Researcher: How does a helical minibinder cover a surface where aromatic and aliphatic side chains lie among charged ones? Burying the greasy parts is favorable, but polar groups stripped of water need new partners. The target is a cyclophilin-like domain-containing protein from Bacillota.

Target sequence: MFQILINGKAYDMEFAENKTSADIIQMLPLKLSMQAYLDIEYYAELPERPFFDEKATVMQAKEKALMYCREYNALVVVCRNHHDIFREVPVGRIIGNPSWENKLNSRIAAEIKVVSK

Starting binder: LSRGARRLLLSRRLAALREAQDQLIEEVLEYLEANPEAESVDPEQMEEYIQQGVEIRDEIRQVQAELQQ

This is the structural model for those sequences.
């Protein structure tokens, strides 16, 4: 159904069931140049502001999750489990084992798209 | 300041900022644990925590960028 390409390598992914995820699905395909934040995540600003599903927010970010951060209007790809002061909406997860550079100031090219069966 | 001394100072600043961020997160988690019901959580207190988080994250991003130079 959905894939995320990370530096050209494709991984299956799932979107969560919430209003924020639904709005992000309407933005697909997304091509994002994502910036590292510390060694824990990559982020990029979305082209539009999705509905913020406050009831779905959490402080815990889990590895391989995609999160939405309202404070920065950003999609986040989580590289390591951590807690975040920002209550973010889990919008999806990556299936498989992507490899990350986990280096300060690194970038990844991300593409999120609908795939036919 | 020499390039080496500048990098050392920036690295120490980054470590201090990461520690401050961890302490803020612990403080928020303790606050939420003490106020487990939604109606007991003060929205003005949460807004203050979020603002502190933004300030720390923005400063971390700036130090990260300077370390690249």

Modeller: Every structure and outcome here is a computational prediction, with no assay behind it. The binder meets the target's strands and loops with two helices. Each trial makes one substitution in the baseline, the best binder so far.

Researcher: What does Q64W do, in helix 2?

Modeller: Predicted binding is weaker. The glutamine hydrogen-bonds to the backbone of target L38, and its own backbone bonds to target N105. Tryptophan lies against target L38 and L104 but makes neither bond, and binder R18 loses its salt bridge to target D39. The added bulk seems a poor exchange for those polar links.

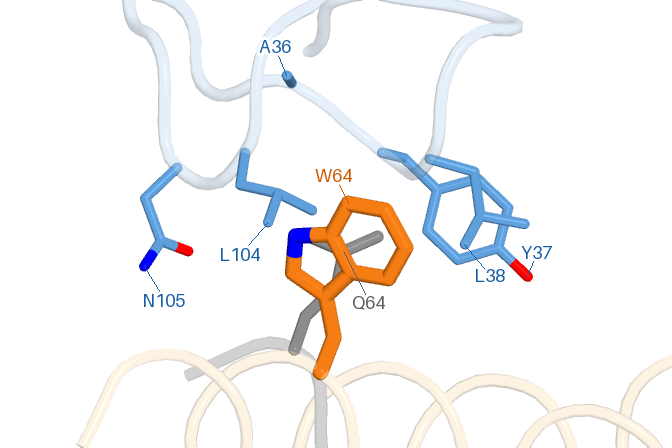
Q64W, with the old side chain gray, the new one orange, and target residues including L38, L104 and N105 blue. Dashes in these pictures mark polar contacts in a single prediction; the discussion ignores those that don't recur across predictions.

Researcher: And R61E, a turn earlier?

Modeller: It ranks far worse. The arginine rests on target Y37 and Y43 and hydrogen-bonds to Y43. With glutamate, the binder cannot be placed reliably. A short, negatively charged side chain may be costly against these rings.

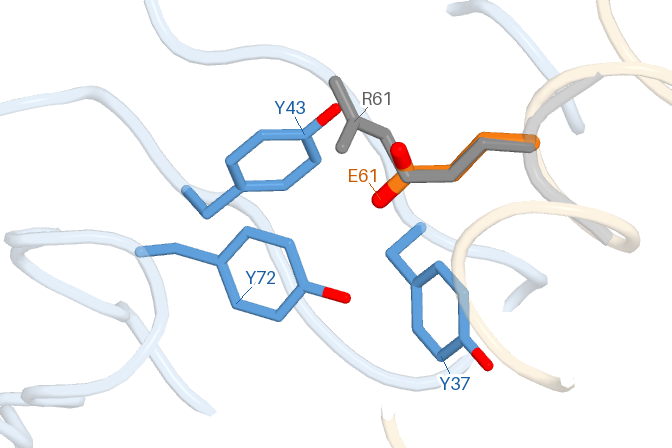
R61E laid onto the baseline pose, beside target Y37, Y43 and Y72.

Researcher: How does L14R fare, in helix 1?

Modeller: It is much less likely to bind, by the model. The leucine only grazes target L38 and L104, and the variant has no dependable pose, so the contacts do not explain a loss this large.

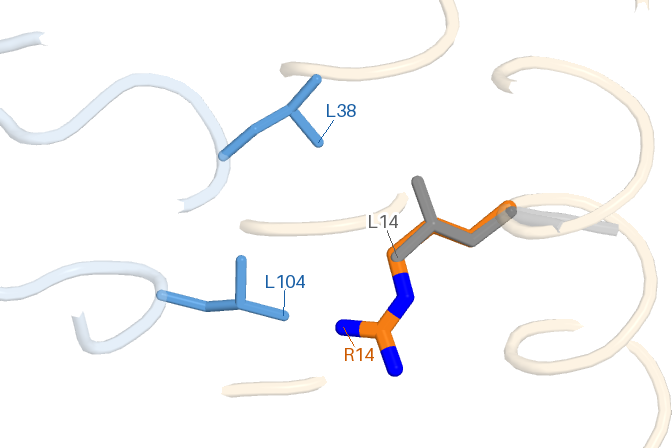
L14R laid onto the baseline pose, near target L38 and L104.

Researcher: What about D58E, in helix 2?

Modeller: It is predicted to be harmless, and the baseline stays. Both acids hydrogen-bond to target Y72, so the extra methylene appears tolerable, although binder R61 no longer rests against target Y43.

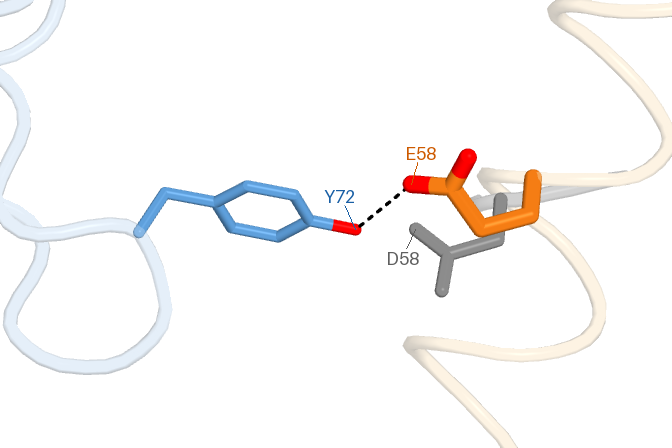
D58E beside target Y72.

Researcher: What happens with R18L, in helix 1?

Modeller: It ranks about the same and is not kept. Leucine preserves the contact with target L38, while losing both the salt bridge to target D39 and the closeness to target R80, a like charge. The lost attraction and lost repulsion may roughly cancel.

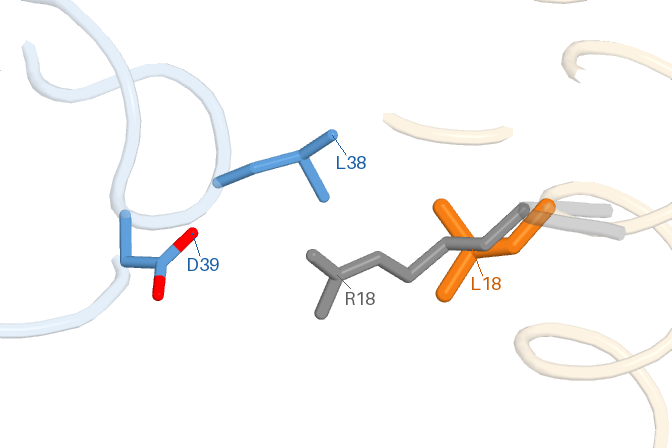
R18L with target L38 and D39.

Researcher: And R61I?

Modeller: It comes out ahead in the prediction and becomes the baseline. Isoleucine stays against target Y37 but gives up the packing and hydrogen bond with target Y43. Binder R18 also no longer sits near target R80. Taken with the glutamate result, this suggests that nonpolar cover for Y37 matters more here than positive charge.

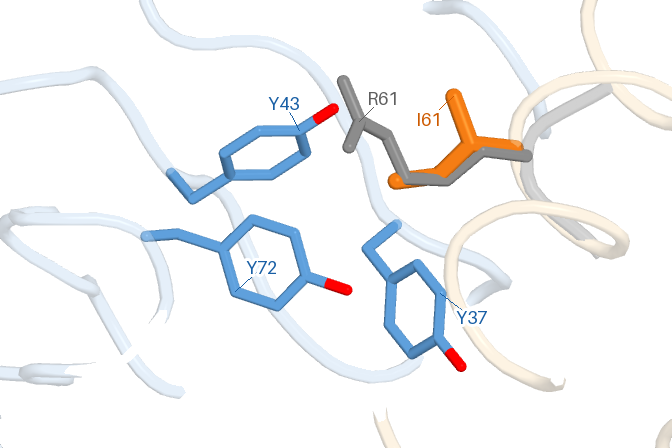
R61I among target Y37, Y43 and Y72.

Researcher: What does Y49F do, in helix 2?

Modeller: Predicted binding is essentially unchanged, so tyrosine stays. Either ring only brushes target I85, and the hydroxyl seems to contribute little. Binder Q64 loses a hydrogen bond to target N105 at no evident cost.

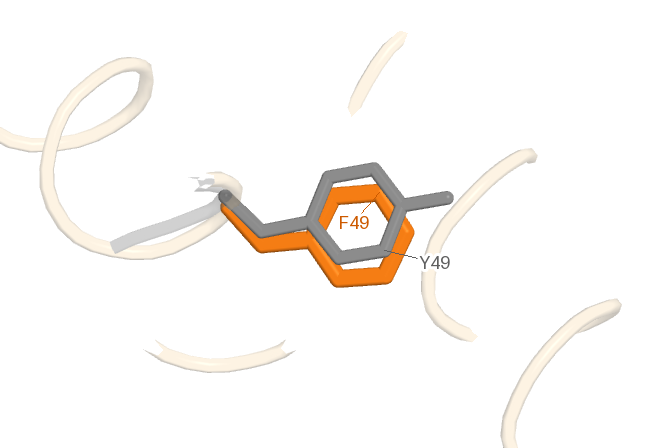
Y49F, with no target residue close enough to be drawn.

Researcher: And V54M, further along that helix?

Modeller: It comes out level in the prediction and is not carried forward. Valine contacts target E71 and F86, with a backbone hydrogen bond to target Y72. Methionine touches all three but lacks that bond, perhaps an even trade.

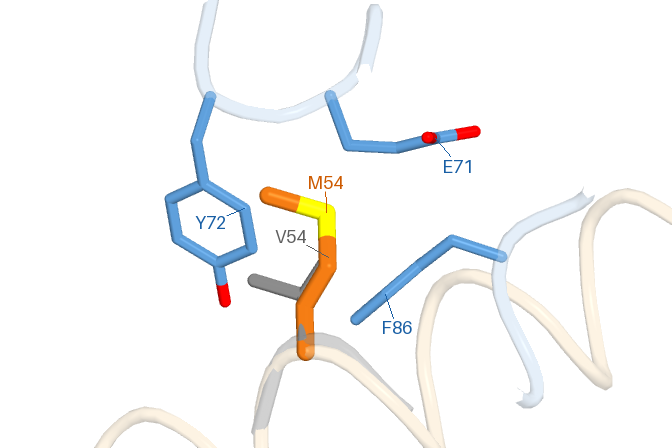
V54M with target E71, Y72 and F86.

Researcher: How about R57L, also in helix 2?

Modeller: Predicted binding is far weaker. The arginine lies among target Y37, Y72 and F86 and forms a salt bridge with target E41. The leucine variant has no trustworthy placement. Leucine could suit aromatic neighbors, but it offers the acid no partner, a plausible reason for the loss.

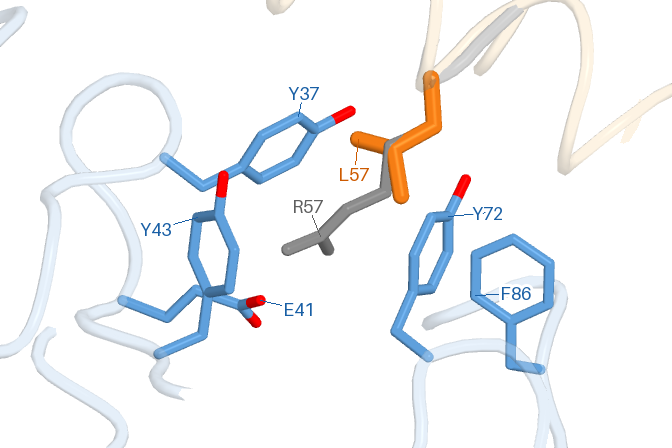
R57L laid onto the baseline pose, with target Y37, E41, Y72 and F86.

Researcher: What of the polar substitution R57N?

Modeller: This also ranks far worse, and the model again settles on no clear pose. Asparagine is neutral and probably too short to replace arginine across the target's rings or at E41. Polarity alone appears insufficient.

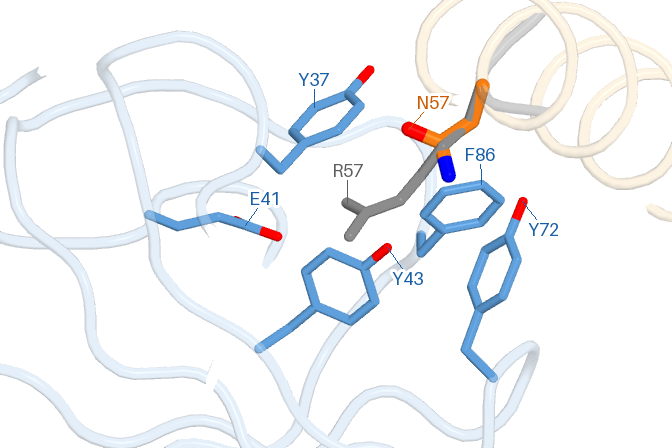
R57N laid onto the baseline pose, near target Y37, E41, Y72 and F86.

Researcher: And R57K?

Modeller: It is predicted to be harmful, though less severely. Lysine keeps the aromatic contacts and the salt bridge to target E41, while binder R18 is again close to target R80. That repulsion may contribute, and arginine's flat guanidinium group may fit against rings better than lysine's compact ammonium.

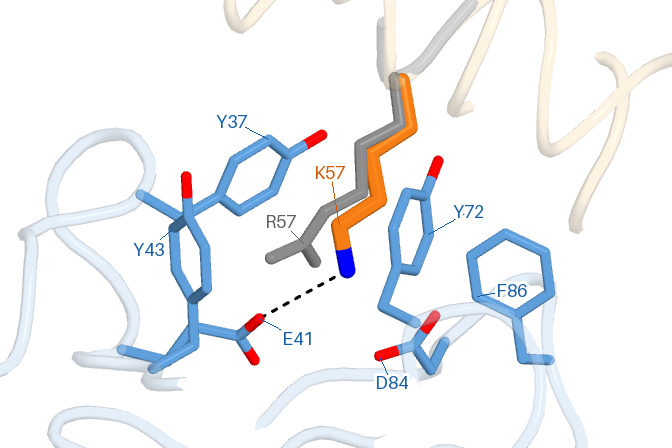
R57K among target Y37, E41, Y72 and F86.

Researcher: What comes of Q64H?

Modeller: It falls behind in the prediction. In this baseline, the glutamine hydrogen-bonds to the backbones of target A36 and L38, bonds with target N105 and touches target L104. Histidine holds no steady contact. As with tryptophan, a rigid ring seems unable to put polar groups where the flexible amide does.

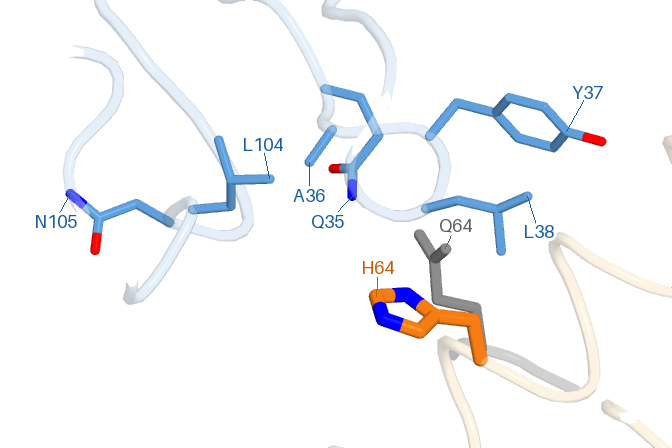
Q64H with target A36, L38, L104 and N105.

Researcher: How does R18V fare?

Modeller: Predicted binding is stronger, so it joins R61I in the baseline. Valine keeps the contact with target L38 and drops the salt bridge to target D39, while binder Q64 loses a hydrogen bond to target N105. Leucine also removes the charge yet brings no gain, so valine's compact shape may matter. The contacts do not distinguish the two, however, and their baselines differ.

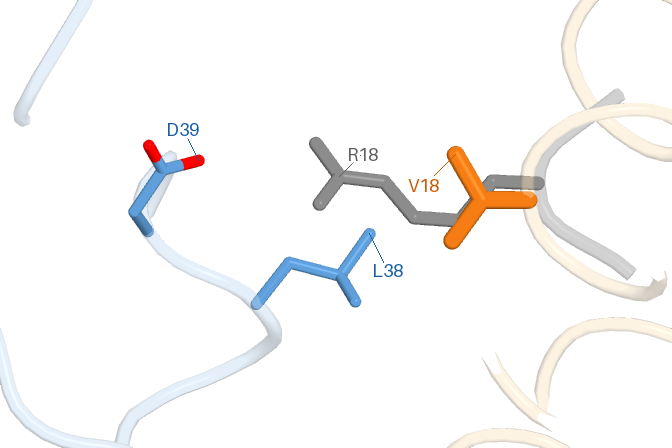
R18V beside target L38 and D39.

Researcher: What about R57W?

Modeller: It ranks far worse. Tryptophan still lies against target Y37, Y72 and F86 and adds a hydrogen bond to Y37, but the salt bridge with target E41 is gone. Every uncharged replacement here suffers more than lysine, which suggests that the acid needs a positive partner.

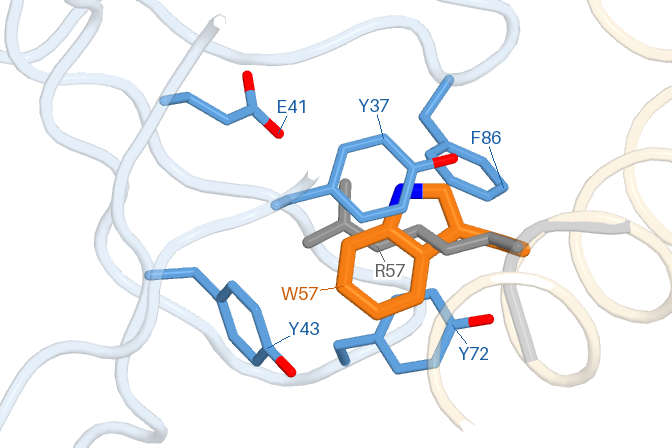
R57W among target Y37, E41, Y72 and F86.

Researcher: And Q21T, in helix 1?

Modeller: By the model, it is far less likely to bind. The glutamine hydrogen-bonds to target Y37, whereas the variant has no reliable pose. Threonine may be too short to reach, and its branching is less favorable in a helix.

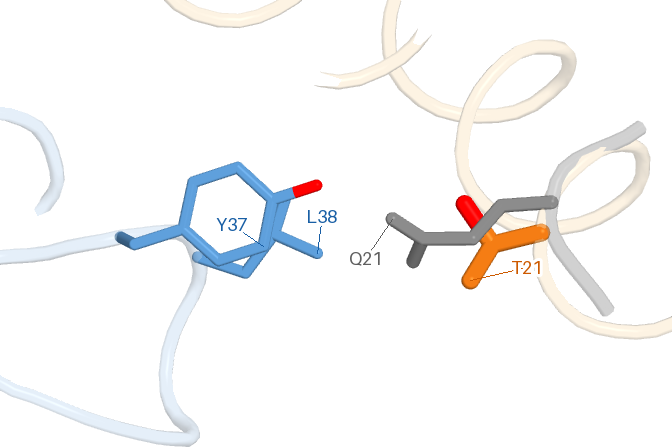
Q21T laid onto the baseline pose, near target Y37 and L38.

Researcher: What does D58K do?

Modeller: It is predicted to be harmful. The hydrogen bond to target Y72 disappears, and lysine finds no lasting contact. Since aspartate and glutamate both serve, this position probably needs an acceptor for the tyrosine hydroxyl.

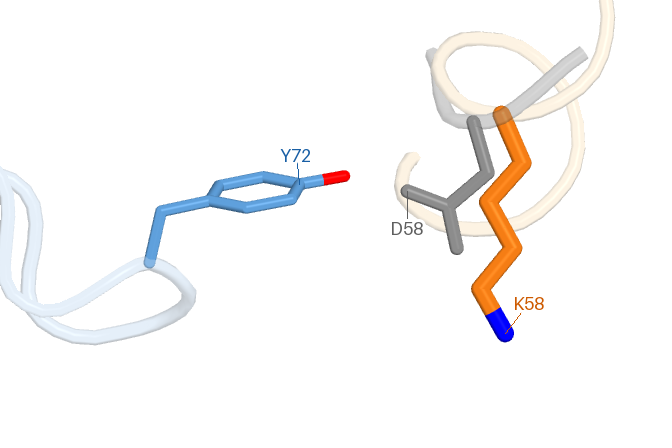
D58K beside target Y72.

Researcher: Which design is best overall?

Modeller: The one carrying R18V/R61I, which ranks far better than the start and has a confidently predicted interface.

Final binder: LSRGARRLLLSRRLAALVEAQDQLIEEVLEYLEANPEAESVDPEQMEEYIQQGVEIRDEIIQVQAELQQ

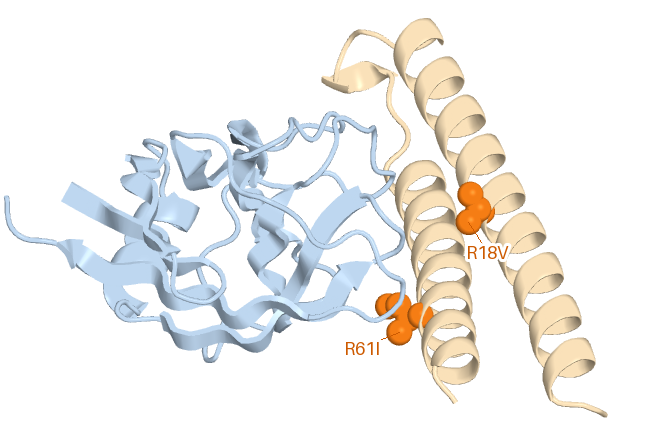
The whole final complex, with the target pale blue, the binder pale orange and the R18V/R61I side chains as orange spheres.

Researcher: So what does this target want from a binder?

Modeller: The predictions favor arginine at binder position 57, paired with target E41 amid Y37, Y72 and F86. Around it they favor hydrogen-bonding side chains on the binder: glutamine at 21 for target Y37, an acid at 58 for target Y72, and glutamine at 64 for the target backbone at A36 and L38.

Branched nonpolar residues do best at binder positions 18 and 61, with valine against target L38 and isoleucine against target Y37. Binder L24, I25, V28, L29 and L32 cover the target's M59, H83 and I85 patch, and binder I50 and V54 cover target E71 and F86, though of these only position 54 is tested.

The predictions argue against replacing binder R57, even with lysine, and against rings at 64, threonine at 21, glutamate at 61, lysine at 58 and arginine at 14.